Fitting a minibinder to a bacterial PC4-domain protein

How can a small helical protein cover exposed aromatic rings while also accommodating the positive and negative charges around them? That is the problem posed by this site, where phenylalanines on beta strands lie among arginines and acidic side chains. The target is a transcriptional coactivator p15 (PC4) C-terminal domain-containing protein from Bacillota.

Target sequence: MIGGGKMSDWKNIKIDGIARIEKCVGEFQIWELRKTPYGKFKVKIFERIDGSFAGFTNIRLKSIEDGSPESGVGFGISISEALEDTLNNFMEMLNQRKELSEDDFEWSHPDDF

Starting 63-residue binder: SRQALIDQLLSLARELHHGLRRIFDEARFVARRLGLPSQVRTPAGRRRVARAFLAKARELQRQ

Backbone model:
């Protein structure tokens, strides 16, 4: 299948009015018991049209600068790499904060991640 | 790859004005990694980020 362009592939779908198609290829429940409210959050992994993967957390940390809620984000060439990158980046965000309370976080709606 | 980054920047530039939180997450992350304006909270901030993405994409196309 290397170099074969004949396989049916959602990455080739082009319909006027559709800006982006992503394939959700993983959803992981993450147990983080120290810094996040309720001890759990989720990461969804999406396959992109170039074959790479992007990850997003369903919990956002409000920016100290302007209060904007910010998801953990990561990228990789595999599901596992993207998940690891997402978690590393999100944990770095948490670890840079001197103190965290429940009010520093905002949860995504189930349909918004 | 260079082309993948170009495509990502162009896509995000088009999508930022829709006010979608997942796009804000991705755009902010990408902008910070590239050292570009990253404030997406306001319409003016989103316009600046989108212009920076378009300019960066054009720069990458010339390389």
């Amino acid at each position: 299948m290397i170099g074969g362009g004949k396989m049916s592939d959602w990455k080739n779908i082009k319909i006027d009015g559709i800006a982006r198609i992503e394939k959700c290829v993983g959803e992981f429940q993450i147990w983080e018991l120290r810094k996040t409210p309720y001890g759990k959050f989720k990461v969804k992994i999406f396959e992109r049209i170039d074959g790479s993967f992007a990850g997003f957390t369903n919990i956002r940390l409000k920016s100290i600068e302007d209060g904007s809620p910010e998801s953990g984000v990561g990228f990789g060439i595999s599901i596992s790499e993207a998940l690891e990158d997402t978690l590393n980046n999100f944990m770095e965000m948490l670890n840079q904060r001197k103190e965290l309370s429940e009010d520093d976080f905002e949860w995504s709606h189930p349909d918004d991640f | 790859s260079r082309q993948a980054l170009i495509d990502q920047l162009l896509s995000l530039a088009r999508e930022l004005h829709h006010g979608l939180r997942r796009i804000f997450d991705e755009a902010r992350f990408v902008a910070r990694r590239l050292g570009l304006p990253s404030q997406v909270r306001t319409p003016a901030g989103r316009r600046r980020v989108a212009r920076a993405f378009l300019a960066k994409a054009r720069e990458l196309q010339r390389q």

Every structure and verdict here comes from computation, with no affinity measured. Each candidate is built from and compared with the reference, the best design so far. Substitutions are always in the binder, and target residues are marked as such.

Q: Binder Leu12 grazes the target's Arg20. On the second helix, Arg22 pairs with the target's Glu22 and rests on its Phe46 and Phe56, while Glu26 meets its Arg20 and Phe56. Does tyrosine in place of Leu12, with glutamate in place of Arg22 and lysine in place of Glu26, improve predicted binding?

A: No, the prediction is far worse, and no reliable bound arrangement emerges. Both charge reversals probably turn attraction into repulsion, though the three substitutions cannot be separated here.

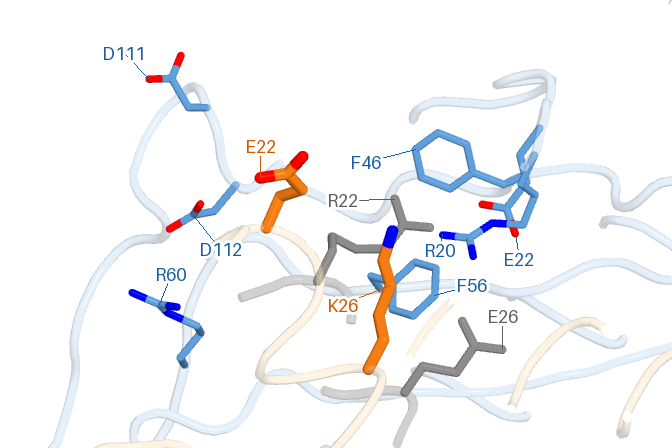
Glutamate at 22 and lysine at 26 near target Arg20, Glu22 and Phe56, with old side chains gray, new ones orange and target residues blue. Each close-up shows one of several predicted models, with close polar atoms joined by dashes; only those that persist from model to model count as bonds in the text.

Q: Suppose the only change is glutamate in place of Arg22, which pairs with the target's Glu22 but also lies near its like-charged Arg20. Would that be a predicted upgrade?

A: No, a large downgrade, again without a dependable docking position. This substitution suffices to upset the model, probably by setting acid against acid and shortening the side chain that covers the target's rings.

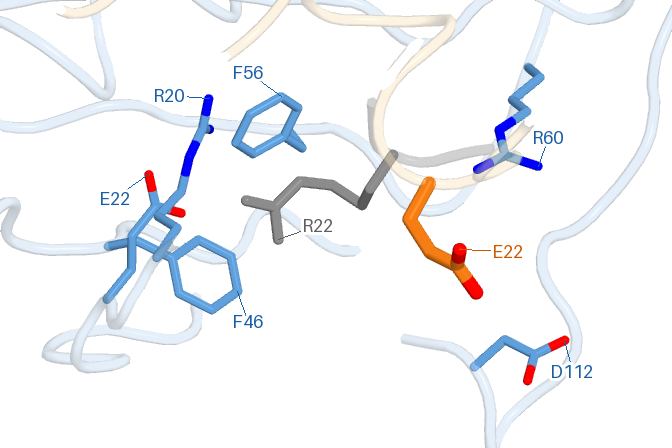
Glutamate in place of Arg22, with target Arg20, Glu22, Phe46 and Phe56.

Q: Binder Asp25 pairs with the target's Arg60, touches its Phe56 and Ser71, and hydrogen-bonds to that serine's backbone. Would glutamate in place of Asp25 be a step backward?

A: Yes, predicted binding worsens. The salt bridge and hydrogen bond survive, but contact with the target's Phe56 goes. The extra methylene seems to spoil a close fit.

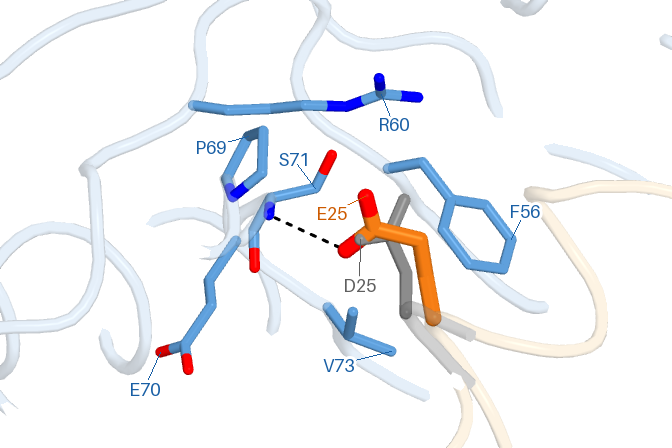
Glutamate in place of Asp25, with target Phe56, Arg60 and Ser71.

Q: His17, on the binder's first helix, has no lasting contact with the target. Is predicted binding enhanced by serine in place of His17?

A: Yes, enhanced, and this candidate becomes the reference. Serine makes no lasting contact either, so the contacts leave the gain unexplained.

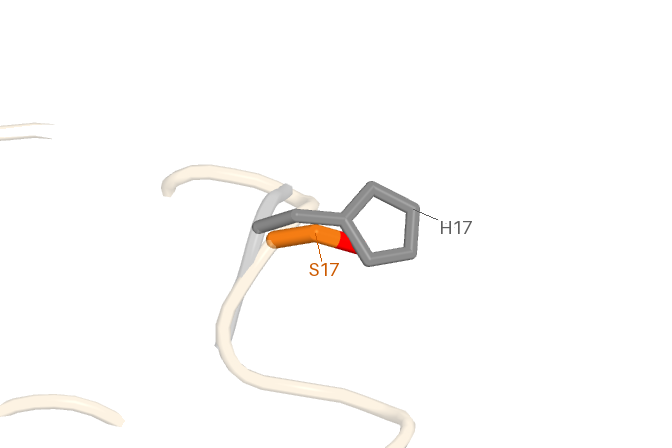
Serine in place of His17, with no target residue near enough to draw.

Q: On the binder's second helix, Phe24 has no regular partner and Arg32 pairs with the target's Glu70. Does leucine in place of Phe24, with lysine in place of Arg32, improve predicted binding?

A: No, it is roughly neutral, and the reference stays. Leucine finds no partner and lysine keeps the salt bridge. Binder Arg28 gains the target's Ser63, Asp66 and Ser68, perhaps offsetting the lost backbone hydrogen bond from binder Asp25.

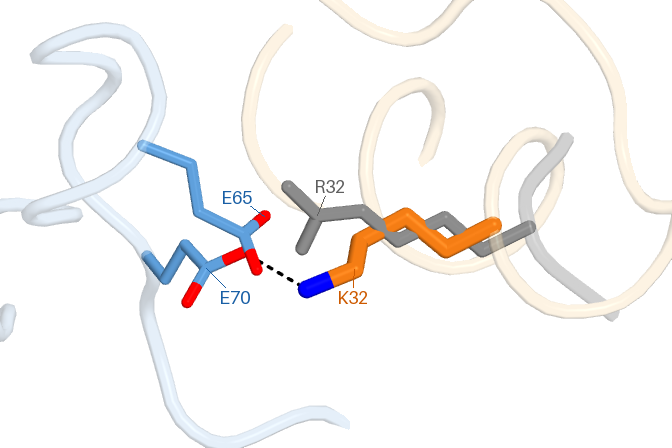
Lysine in place of Arg32, with target Glu65 and Glu70.

Q: Binder Leu12 skims the target's Arg20, and the loop residue Arg41 leans on its Asp66. Binder Arg21 lies against its Arg60 and pairs with its Glu106 and Asp112. Suppose we put arginine in place of Leu12, tyrosine in place of Arg21 and alanine in place of Arg41. Would that be an upgrade?

A: No, a severe predicted downgrade, with no credible complex. Removing two positive charges beside target acids is a plausible cause, although Arg12 may contribute.

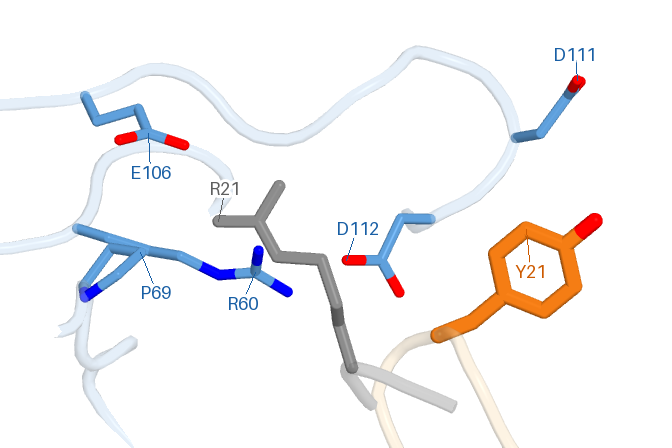
Tyrosine in place of Arg21, with target Arg60, Glu106 and Asp112.

Q: Binder Gln8 brushes the target's Arg48 and Phe75, Arg21 pairs with its Glu106 and Asp112, and Arg28 with its Glu70. Would tryptophan in place of Gln8, tyrosine in place of Arg21 and histidine in place of Arg28 be a step backward?

A: Yes, predicted binding worsens greatly. Tryptophan settles against the target's Phe75, tyrosine touches its Asp112 and histidine hydrogen-bonds to its Glu70. These contacts apparently cannot replace the lost salt bridges.

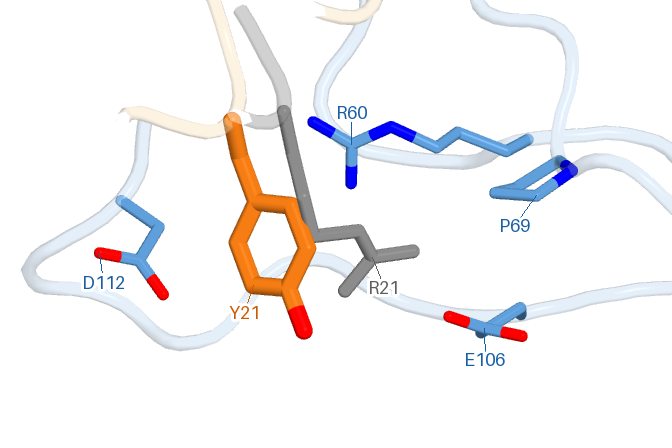
Tyrosine in place of Arg21, with target Arg60, Pro69, Glu106 and Asp112.

Q: Binder Leu12 just reaches the target's Arg20, and Asp25 engages its Phe56, Arg60 and Ser71. Is predicted binding enhanced by glutamate in place of Leu12 with asparagine in place of Asp25?

A: No, sharply diminished, with no trustworthy placement. Asparagine has aspartate's size without its charge, so position 25 may need both. Every candidate that replaces Leu12 also fares badly, however, so the cause is uncertain.

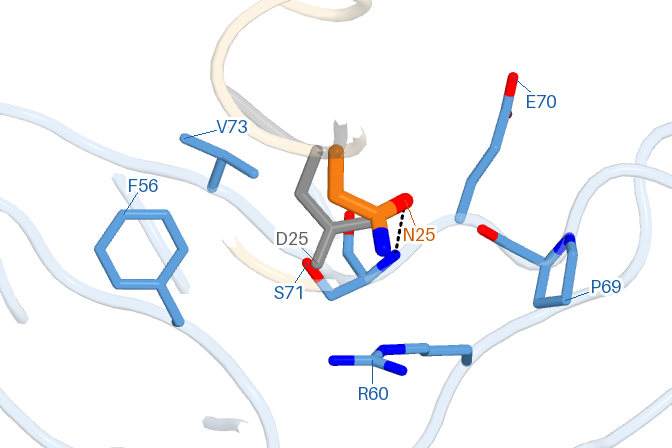
Asparagine in place of Asp25, with target Phe56, Arg60 and Ser71.

Q: Gln39, in a binder loop, lightly touches the target's Asp66. Does aspartate in place of Gln39 improve predicted binding?

A: No, it is about neutral and is not kept. Aspartate only grazes the target's Ser68. Binder Arg28 and Arg32 gain salt bridges to the target's Asp66 and Glu65 respectively, while binder Asp25 loses its backbone hydrogen bond.

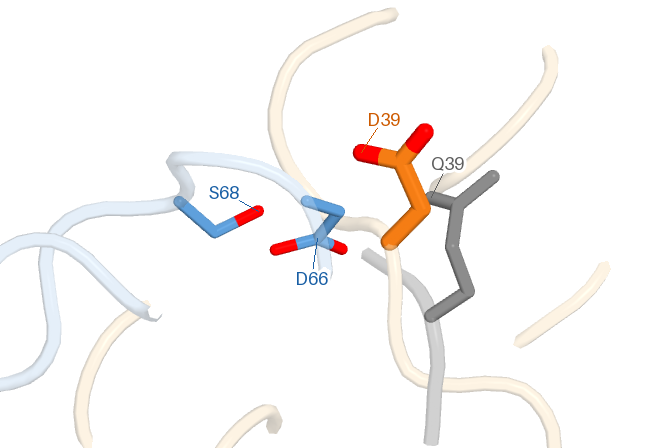
Aspartate in place of Gln39, with target Asp66 and Ser68.

Q: Binder Phe24 still lacks a partner, Arg32 pairs with the target's Glu70 and Gln39 brushes its Asp66. Suppose we combine leucine in place of Phe24, lysine in place of Arg32 and aspartate in place of Gln39. Would that be an upgrade?

A: Yes, a predicted upgrade, and all three enter the reference. Lysine keeps its salt bridge, and binder Arg28 gains the target's Ser63, Asp66 and Ser68. Yet the neutral candidates show similar gains, Asp39 sits near a like charge, and binder Arg21 and Glu26 each lose a salt bridge. The contacts do not explain why the combination does better.

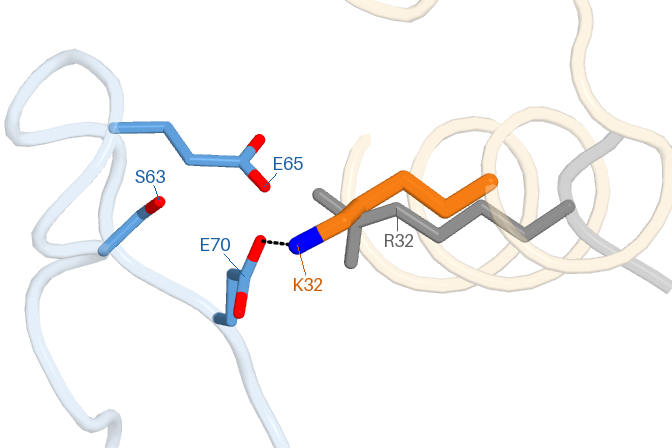
Lysine in place of Arg32, with target Ser63, Glu65 and Glu70.

Q: Binder Ile23 skims the target's Arg20, Arg33 has no consistent partner, and Arg41 hydrogen-bonds to the target's Ser68 and Asp66 backbone. Would valine in place of Ile23, phenylalanine in place of Arg33 and isoleucine in place of Arg41 be a step backward?

A: Yes, modelled binding worsens. The contacts at 23 and 33 are unchanged, but isoleucine at 41 merely rests on the target's Ser68. Its side chain cannot donate hydrogen bonds, which is the likeliest cost.

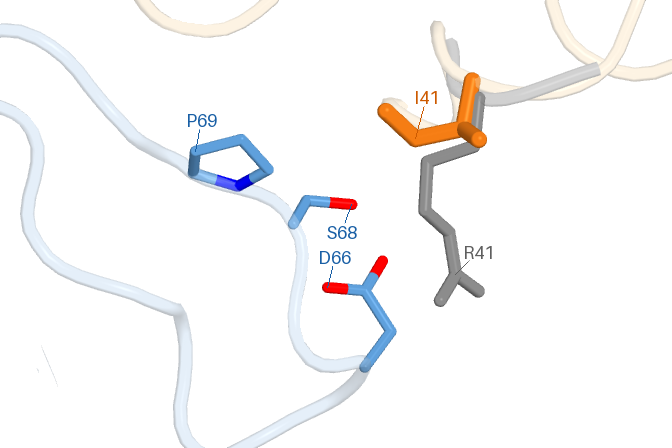
Isoleucine in place of Arg41, with target Asp66, Ser68 and Pro69.

Q: Binder Glu15 forms a salt bridge with the target's Arg20, which Ile23 only grazes. Is predicted binding enhanced by alanine in place of Glu15 with threonine in place of Ile23?

A: Yes, enhanced, and both are carried forward. Alanine gives up the salt bridge, but threonine hydrogen-bonds to the same arginine and binder Leu20 now rests against it. Binder Arg41 also pairs with the target's Asp66. The pair may seat the target's Arg20 better, though neither substitution can be credited alone.

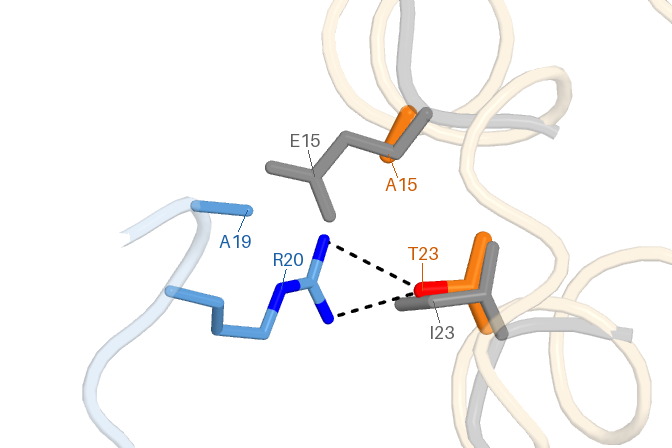
Alanine at 15 and threonine at 23, with target Ala19 and Arg20.

Q: Binder Arg22 engages the target's Glu22, Phe46 and Phe56, Thr23 bonds to its Arg20, and Arg41 holds its Asp66 and Ser68. Does leucine in place of Arg22, with glutamate in place of Thr23 and lysine in place of Arg41, improve predicted binding?

A: No, it makes the prediction far worse. Leucine covers both rings but cannot form the salt bridge. Glutamate pairs with the target's Arg20 yet approaches its Glu22, and lysine keeps the backbone hydrogen bond but loses the salt bridge. Hydrophobic contact alone seems insufficient at 22, though the other substitutions may share the blame.

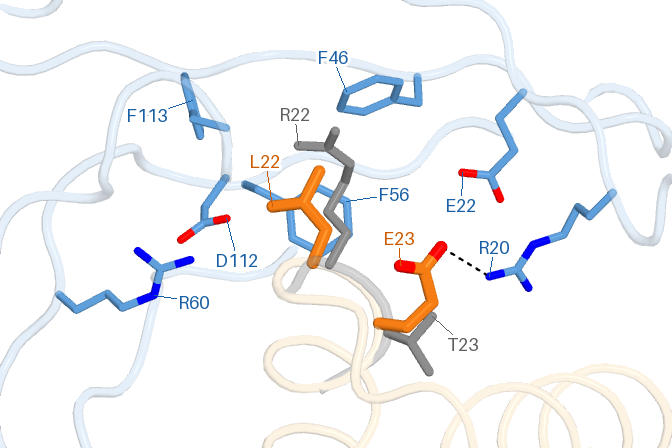
Leucine at 22 and glutamate at 23, with target Arg20, Glu22, Phe46 and Phe56.

Q: Binder Arg21 now lies against the target's Arg60 and Asp112 without a salt bridge, and Thr23 bonds to its Arg20. Suppose we put glutamine in place of Arg21 and isoleucine in place of Thr23. Would that be an upgrade?

A: No, a large predicted downgrade. Glutamine keeps both neighbours, but the target's Arg20 loses its hydrogen bond and its contact with binder Leu20. That loss may matter, as may removing positive charge near the target's acidic tail.

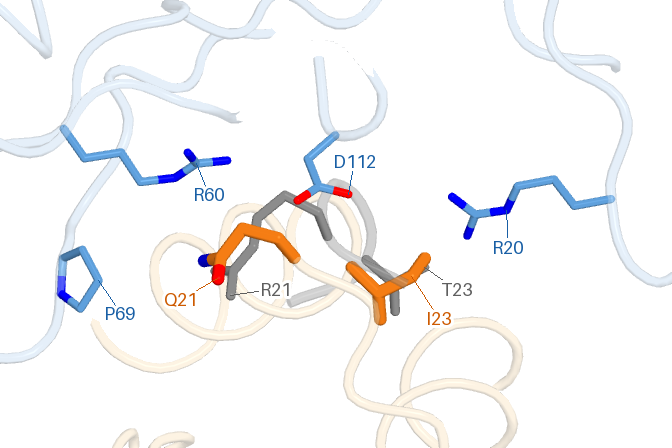
Glutamine at 21 and isoleucine at 23, with target Arg20, Arg60 and Asp112.

Q: Binder Gln8 brushes the target's Arg48 and Phe75, and Arg22 pairs with its Glu22. Binder Glu26 now pairs with that Arg48 and touches the target's Phe56 and Phe75. Would tryptophan in place of Gln8, glutamate in place of Arg22 and tyrosine in place of Glu26 be a step backward?

A: Yes, a long one in the prediction, which offers no convincing complex. Glutamate at 22 has this effect by itself earlier, so little can be learned about the two aromatics.

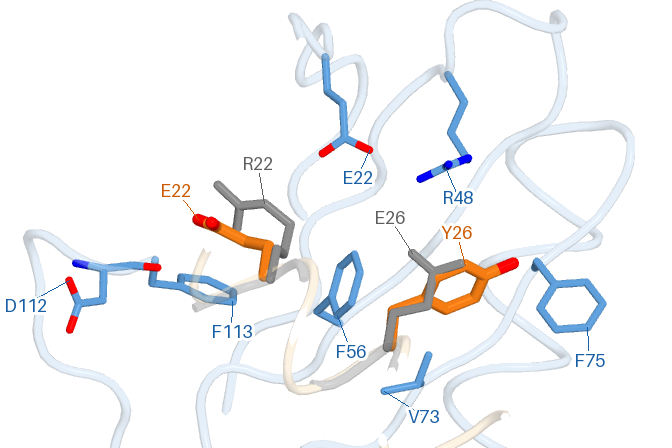
Glutamate at 22 and tyrosine at 26, with target Glu22, Arg48, Phe56 and Phe75.

Q: Binder Leu20 rests on the target's Arg20, Arg22 spans its Glu22, Phe46 and Phe56, and Lys32 pairs with its Glu65 and Glu70. Is predicted binding enhanced by valine in place of Leu20, glycine in place of Arg22 and tyrosine in place of Lys32?

A: No, greatly diminished, and the binder finds no well-defined position. Two charged side chains disappear, and glycine may also loosen the helix.

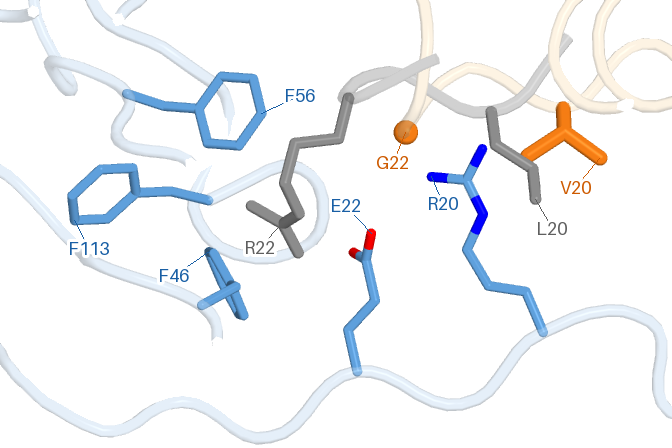
Valine at 20 and glycine at 22, with target Arg20, Glu22, Phe46 and Phe56.

Q: Binder Ala15 just reaches the target's Arg20, and Lys32 bridges its Glu65 and Glu70. Does leucine in place of Ala15, with tyrosine in place of Lys32, improve predicted binding?

A: No, it is predicted to be far worse, and the binder docks differently. Leucine lands on the target's Phe56 and Phe75, while tyrosine has no stable partner. Losing a charged anchor while adding a greasy patch may encourage the shift.

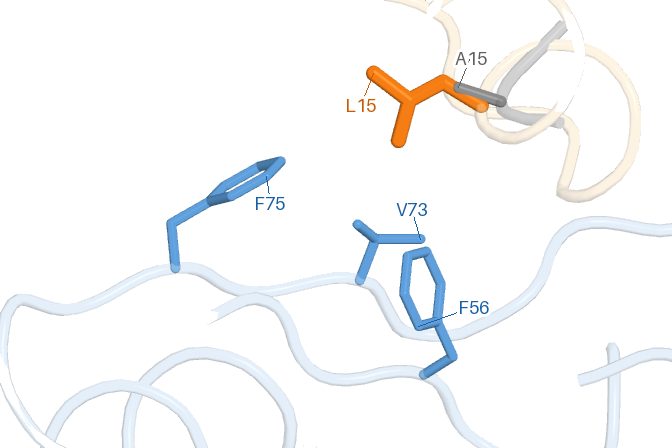
Leucine in place of Ala15, with the old binder laid onto the new pose and target Phe56, Val73 and Phe75.

The best design is therefore the reference carrying Ala15, Ser17, Thr23, Leu24, Lys32 and Asp39. It is predicted to bind far better than the start, with a confidently modelled interface.

Final binder: SRQALIDQLLSLARALSHGLRRTLDEARFVAKRLGLPSDVRTPAGRRRVARAFLAKARELQRQ

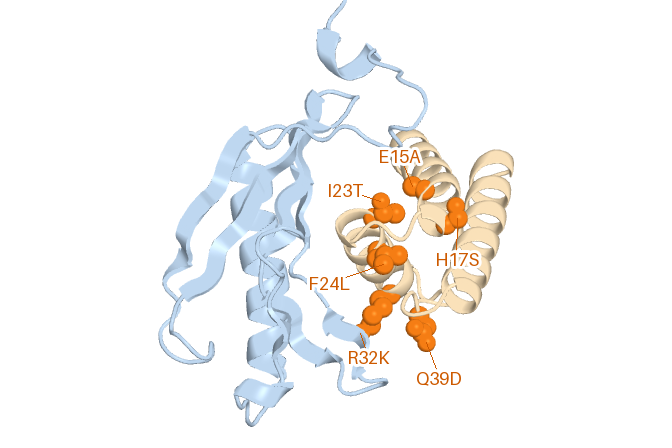
The final complex, with the target pale blue, the binder pale orange and side chains that differ from the start as orange spheres.

The predictions favor a second helix that covers the target's rings while matching the surrounding charges. The clearest preferences are arginine at binder position 22, spanning the target's Glu22, Phe46 and Phe56, and a short acid at 25, facing its Arg60. Binder Glu26 pairs with the target's Arg48, and Phe29, never varied, covers its Val73, Phe75 and Asn89. Binder Arg33 reaches the target's Asn89 and Glu92.

On evidence from combined substitutions, the predictions also favor positive side chains at binder positions 28, 32 and 41, facing the target's Glu65, Asp66 and Glu70, and arginine at 21 near its Asp112. The target's Arg20 appears to suit a small hydrogen-bonding residue at 23, alongside Leu20 and Ala15. They disfavor an acid at 22, a longer acid at 25, and trading the charged anchors for aromatic or aliphatic side chains.